Scientist: The target is a DUF551 domain-containing protein from Enterobacterales: MNWTSVKFKMPETTKMISWFIVNTAKGVGVTTYSPLDGFSTTVFIDNSEYHGVEVTHWIPIPPPPAE

The starting binder is an antibody Fv: VH: QVQLVQSGAEVKKPGASVKVSCKASGYSILNRFIHWVRQAPGQGLEWMGRINPAAGDTKYAPRLQDRVTMTRDTSTSTVYMELSSLRSEDTAVYYCARLAVIDGSYWGQGTTVTVSS VL: DVVMTQSPLSLPVTLGQPASISCKSSQSFDDEDGRLGLNWFQQRPGQSPRRLIYEISKRDSGVPDRFSGSGSGTDFTLKISRVEAEDVGVYYCMQQTQYPLTFGQGTRLEIK

Co-folded model of the target and the binder:
Amino acid sequence: MNWTSVKFKMPETTKMISWFIVNTAKGVGVTTYSPLDGFSTTVFIDNSEYHGVEVTHWIPIPPPPAE
Amino acid sequence: QVQLVQSGAEVKKPGASVKVSCKASGYSILNRFIHWVRQAPGQGLEWMGRINPAAGDTKYAPRLQDRVTMTRDTSTSTVYMELSSLRSEDTAVYYCARLAVIDGSYWGQGTTVTVSS
Amino acid sequence: DVVMTQSPLSLPVTLGQPASISCKSSQSFDDEDGRLGLNWFQQRPGQSPRRLIYEISKRDSGVPDRFSGSGSGTDFTLKISRVEAEDVGVYYCMQQTQYPLTFGQGTRLEIK
């Protein structure tokens, strides 16, 4: 999987809320995305919650593995 | 902190264009879309469109798509909405807004645009 | 376009009494994520709109607990358990599930 810069494009989603793997200055974590609003500024990294954090890049969360 | 500050009131003649600015502070505009909503006197709210300030891509309300253009200048944290071929029914207060599912919503103070002959 | 229909459009209420505002959508939301995009806004006289409720029933930060939202399918309700003088204004529901975003017509709440 390759990182996509937010300066290049945002995710193309149809759901109101979708989770993405994100890169930030605080590290790699996860946050939510809305096609109507963009990324949440609350990012979860390890066991911590960070606020006011800029997302620079994203990767889709892969589907659960097949059995 | 999060603030959206809009440009001042405008008076225009029919057929002219208006360009309203919205300056964001207190967050990085690269992560959040900015929406534009207008309200004619005594009327409800009408969504006009939104811009992704990072890539500059836009989505417009179908009723306005031929007349509205949204742009941005990321170096000044500012977005713009331009409405052309103005008509008297475009007289309204124009708001920029950040609409978030979780983080709350933030609205500019509004810009009154009056279109009269 | 999803049409959002509010009732009543004018709502005179005695101070301290409850108020209830209905919002009906022209379409059901297709999944749970779509239903989460049902919001309520308050616009006090001379002010910008302020969000009260998101995700149908969740109060935004700083919103008093006398405000509550409920509903499912196409029928949604905003309730104020005891109306205060500061609640005067216009209330809008909005769907944020698909483009174009659409608002209800507004309900003007007044103290009688």

How does it sit?

Colleague: Every structure and binding outcome here is predicted rather than measured. With each chain numbered sequentially, heavy N31 and F33 in CDR-H1 pair backbones with target F39 and D37, and heavy R32 forms a salt bridge with that aspartate. CDR-L3 gathers around target L36, while CDR-H3 and CDR-L1 meet the target's K15 to I17 loop.

Scientist: The first step combines heavy S28A and light Q96M. The serine hydrogen-bonds to target E54, and the glutamine rests against target L36. Beneficial, detrimental or neutral?

Colleague: Beneficial in the prediction, so this becomes the reference, our best design so far. Heavy A28 still touches target E54, without the hydrogen bond, and light M96 lies against target L36. Nonpolar methionine may suit that leucine better, but neither mutation can be credited alone.

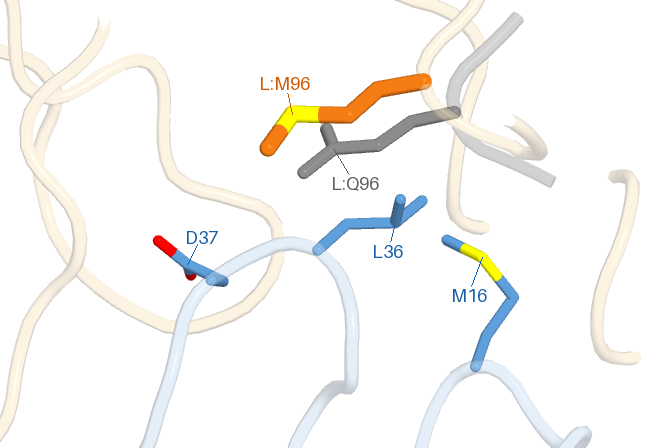
Light Q96M beside target M16, L36 and D37, with the old side chain gray, the new one orange and target residues blue. Each close-up shows one of several predicted models, with close polar atoms joined by dashes; the discussion ignores those that don't recur across predictions.

Scientist: Heavy F33 touches target M10 and L36 through G38. With F33K, is binding stronger or weaker?

Colleague: Weaker, as modelled, so the reference stands. Lysine keeps the backbone pairing and hydrogen-bonds to target Y33 and the P35 backbone, but loses target M10 and L36. Those bonds probably cannot replace the ring's nonpolar packing.

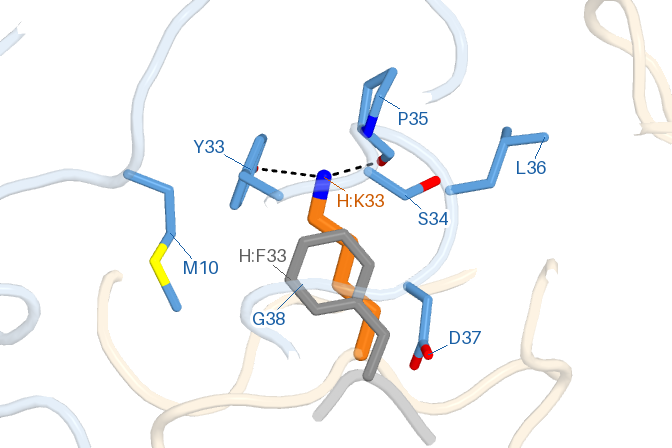
Heavy F33K among target M10 and Y33 through G38.

Scientist: Heavy I29 has no consistent target contact. How does I29F affect the thermodynamic favourability of binding?

Colleague: It is predicted to go up, and I29F joins the reference. Phenylalanine makes no lasting contact either, so the contacts don't explain the gain. It might support the shape of CDR-H1.

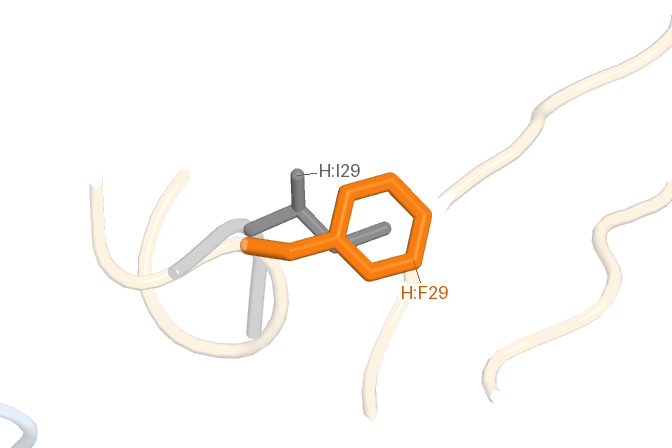
Heavy I29F, with no target residue near enough to draw.

Scientist: Heavy I102 in CDR-H3 touches target T32, Y33, S34 and S40, and its backbone bonds to target D37. Which label fits I102W?

Colleague: Neutral, by prediction, so isoleucine stays. Tryptophan reaches target I17 and F39 but gives up T32 and the backbone bond, while heavy D103 loses a hydrogen bond to target T41. Gains and losses may cancel.

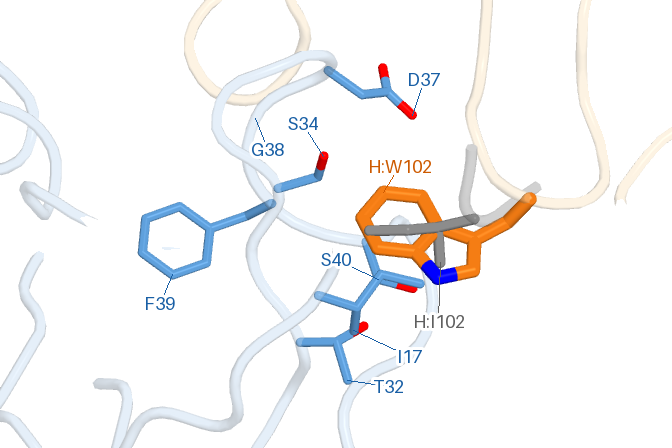
Heavy I102W near target I17, T32, S34 and D37 through S40.

Scientist: Light D33 in CDR-L1 meets target K15 and M16, hydrogen-bonding to the latter's backbone. Stronger or weaker with D33L?

Colleague: Predicted binding is weaker, and aspartate remains. Leucine only grazes target I17. Its side chain cannot hydrogen-bond or complement the lysine's charge, which likely accounts for the loss.

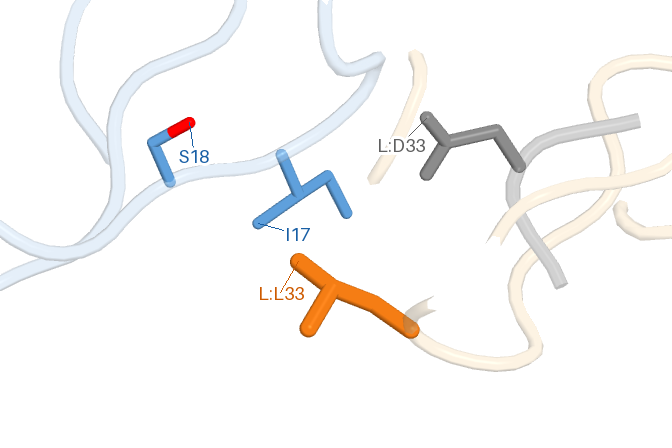
Light D33L near target I17 and S18, with the old binder overlaid on the new pose.

Scientist: Heavy V101 contacts target M16 and I17 and bonds through its backbone to D37, while light L101 brushes target L36. What happens to favourability with heavy V101N plus light L101M?

Colleague: It drops sharply in the prediction, so neither is kept. The methionine settles against target L36, but the asparagine makes only glancing contact with valine's partners. A polar amide may suit that hydrophobic patch poorly, though the two effects aren't separated.

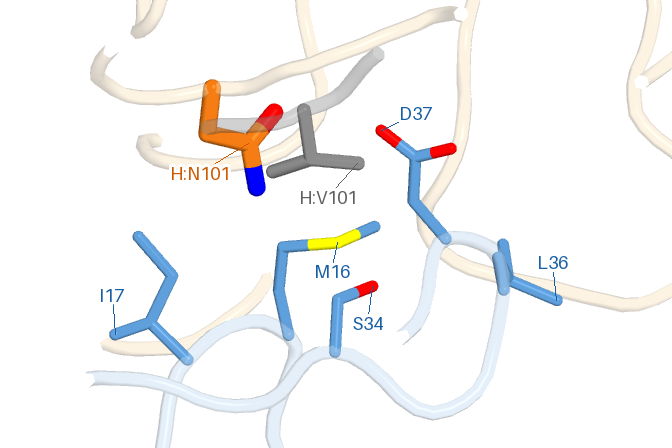
Heavy V101N beside target M16, I17, S34, L36 and D37.

Scientist: In the reference, heavy F33 touches target M10, Y33 and P35 through G38. How would you label F33Y?

Colleague: Detrimental, as computed, and phenylalanine stays. Tyrosine retains most contacts and hydrogen-bonds to target Y33, while heavy L30 loses target K7. The contacts offer no clear cause, but burying a hydroxyl may cost more than its bond returns.

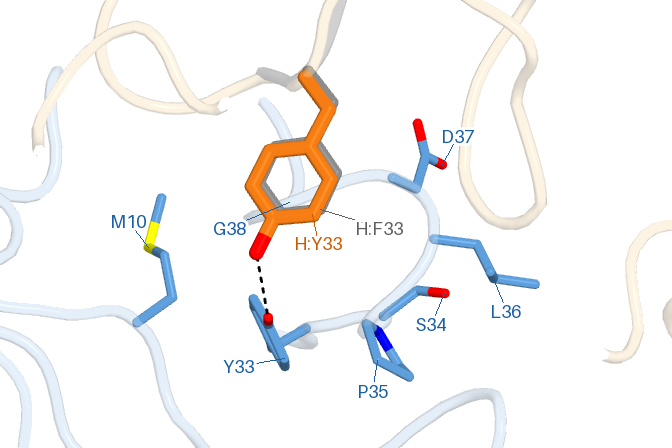
Heavy F33Y among target M10 and Y33 through G38.

Scientist: Light D30 makes no steady contact with the target. Does D30V strengthen or weaken binding?

Colleague: It is expected to strengthen it, and enters the reference. Valine also stays off the target, but light D31 now touches target K15 and takes over the M16 backbone bond from light D33. That suggests an indirect benefit from rearranging CDR-L1.

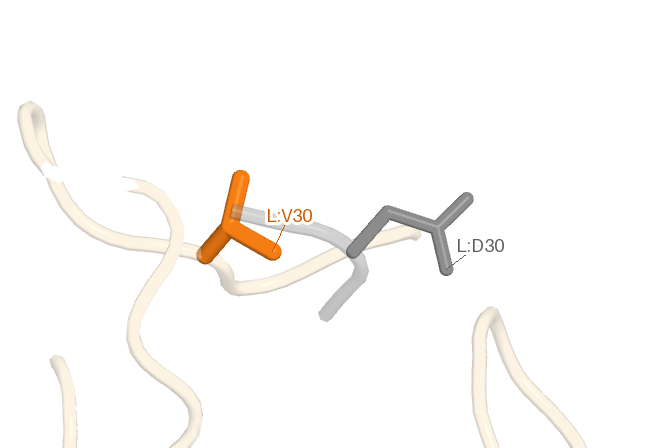
Light D30V, with the old binder overlaid on the new pose and no target residue close enough to show.

Scientist: Heavy F33 still spans target M10, Y33 and P35 through G38. How does favourability respond to F33E?

Colleague: Predicted favourability falls steeply, leaving the reference unchanged. Glutamate keeps the backbone pairing but packs only against target L36 and D37. Lost packing and a negative charge beside that aspartate probably both hurt.

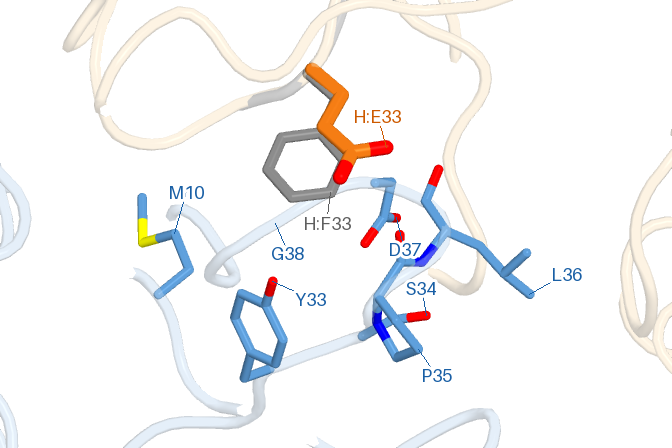
Heavy F33E with target M10 and Y33 through G38.

Scientist: Heavy H35 hydrogen-bonds to the backbone of target L36. Is H35F beneficial, detrimental or neutral?

Colleague: Strongly detrimental in the model, so histidine stays. Phenylalanine scarcely reaches target L36 and has no ring nitrogen to make the bond, which seems to be an important anchor.

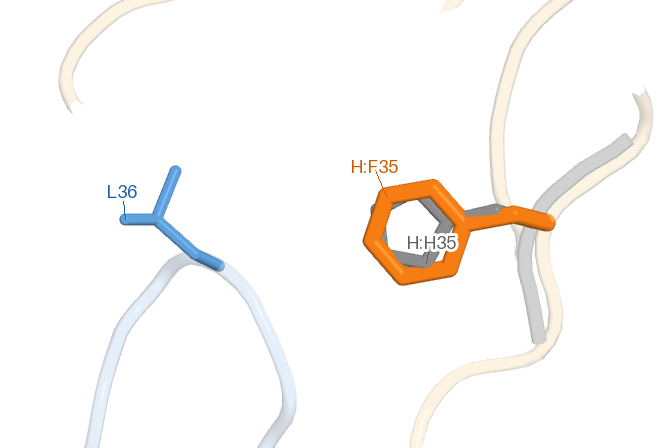
Heavy H35F beside target L36.

Scientist: Light M96 lies against target L36. Stronger or weaker with M96W?

Colleague: Far weaker by prediction, so we keep methionine. Tryptophan touches target L36 and D37, but heavy F33 loses target Y33, and heavy V101 loses target M16 and S34. The bulky ring may push neighbouring loops out of place.

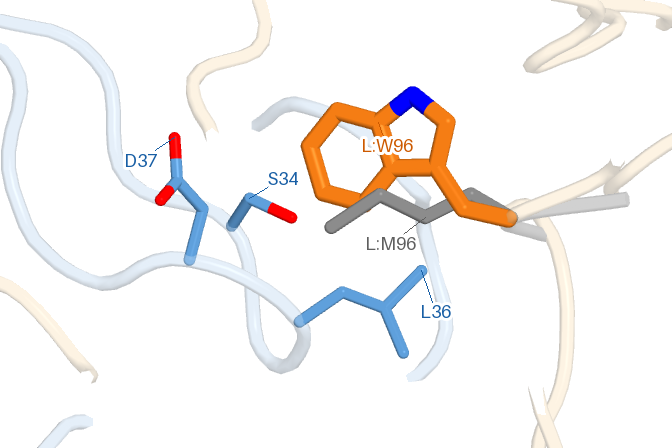
Light M96W beside target S34, L36 and D37.

Scientist: Heavy A55 in CDR-H2 skims target V6, K7 and F8. Which way does A55Y move favourability?

Colleague: Down a long way, as computed, and alanine remains. Tyrosine packs against target F8 and K9, so the contacts alone don't explain it. Perhaps a large ring fits here only with strain.

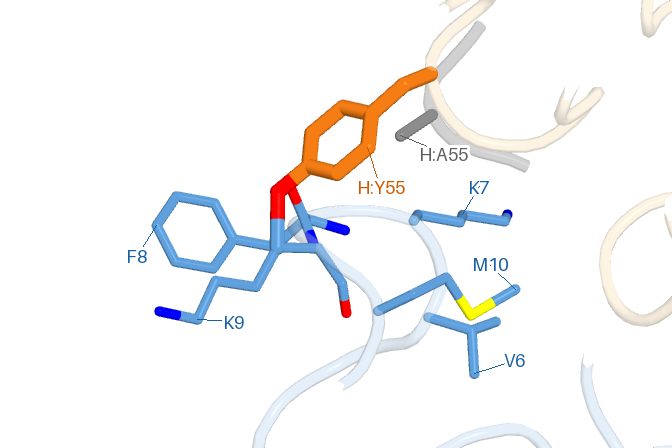
Heavy A55Y alongside target V6 through M10.

Scientist: Heavy R32 forms its salt bridge with target D37 and bonds to the D37 and F39 backbones. Light T97 touches target M16. Your label for heavy R32H with light T97F?

Colleague: Predicted to be very detrimental, so both are dropped. Histidine hydrogen-bonds to target D37 and the F39 backbone without a salt bridge, and phenylalanine leaves target M16, just brushing target L36. Losing the charge pair is a plausible cause, but either mutation could be responsible.

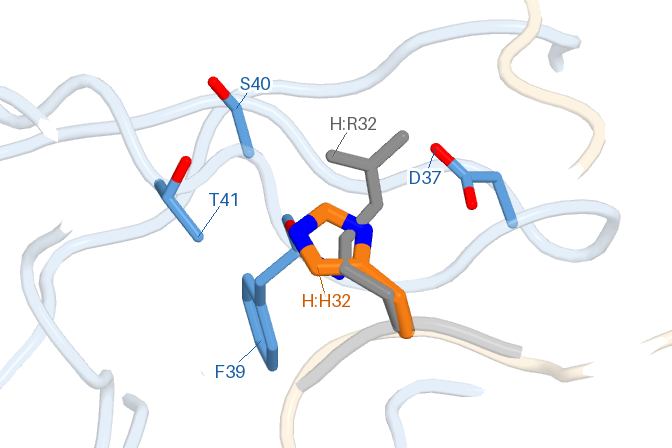
Heavy R32H near target D37, F39, S40 and T41.

Scientist: Light L36 has only slight contact with target M16. Is binding stronger or weaker with light L36D?

Colleague: Stronger in the prediction, making this the reference. Aspartate also just grazes target M16, while light R35 gains contact with it. A polar residue may help position CDR-L1, though its own contacts don't account for the gain.

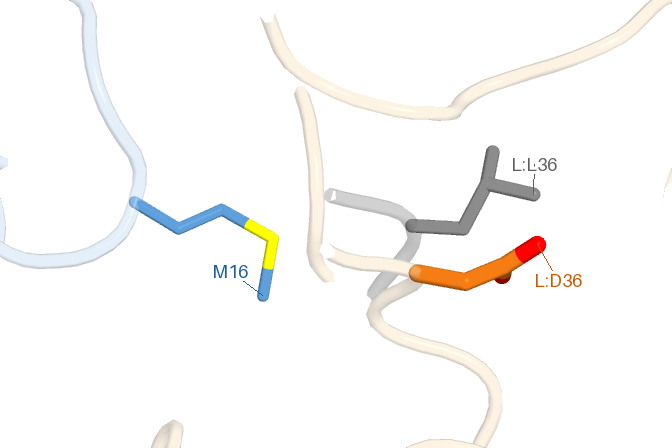
Light L36D beside target M16.

Scientist: Light T97 touches target M16, while light Y99 lies against target P35 and L36 and bonds to the P35 backbone. How do T97I and Y99L together affect favourability?

Colleague: It is modelled to go down, so the reference holds. Isoleucine keeps target M16 and leucine keeps target L36, but the P35 packing and bond disappear. That may explain the decline, although Y99L is not isolated.

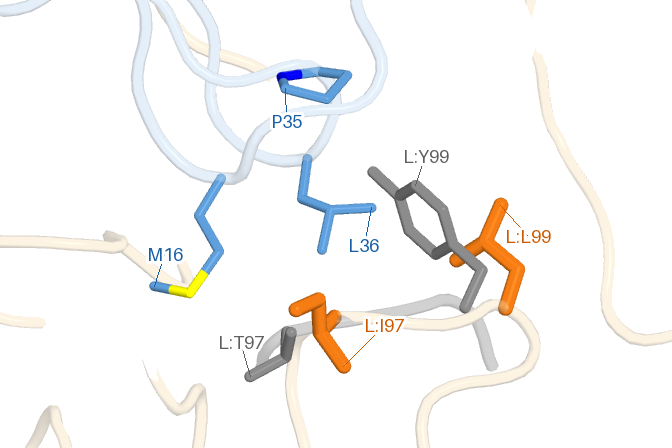
Light T97I and Y99L with target M16, P35 and L36.

Scientist: Which design ranks best overall?

Colleague: The one carrying heavy S28A and I29F with light D30V, L36D and Q96M. Its predicted binding is far better than the start's, with a confidently modelled interface: VH: QVQLVQSGAEVKKPGASVKVSCKASGYAFLNRFIHWVRQAPGQGLEWMGRINPAAGDTKYAPRLQDRVTMTRDTSTSTVYMELSSLRSEDTAVYYCARLAVIDGSYWGQGTTVTVSS VL: DVVMTQSPLSLPVTLGQPASISCKSSQSFVDEDGRDGLNWFQQRPGQSPRRLIYEISKRDSGVPDRFSGSGSGTDFTLKISRVEAEDVGVYYCMQMTQYPLTFGQGTRLEIK

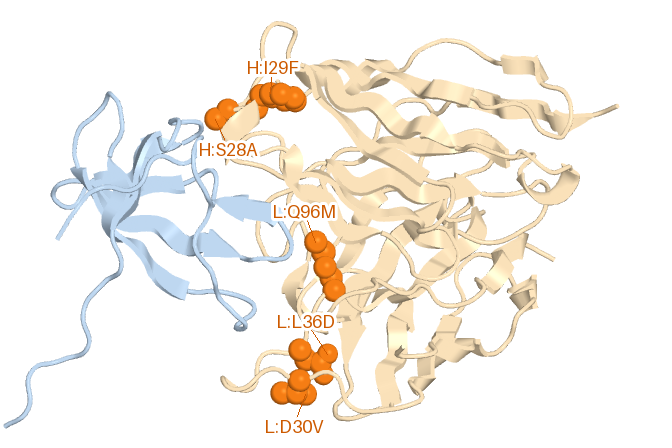
The final complex, with the target pale blue, the binder pale orange and side chains differing from the start as orange spheres.

Scientist: So what does this target want from a binder?

Colleague: The predictions favour CDR-H1 pairing with the target backbone at D37 and F39, with phenylalanine at heavy 33, a hydrogen-bonding histidine at heavy 35 and a small residue at heavy 55. Aspartate suits light 33, where it ends up in a salt bridge with target K15. Paired mutations suggest, less firmly, arginine at heavy 32 for target D37, valine at heavy 101 for target M16 and I17, and light M96 and Y99 around target L36. Heavy F29 and light V30 and D36 appear to help indirectly.

The predictions argue against a charge or hydroxyl at heavy 33, large rings at heavy 55 or light 96, and nonpolar replacements for side chains that hydrogen-bond to the target's backbone.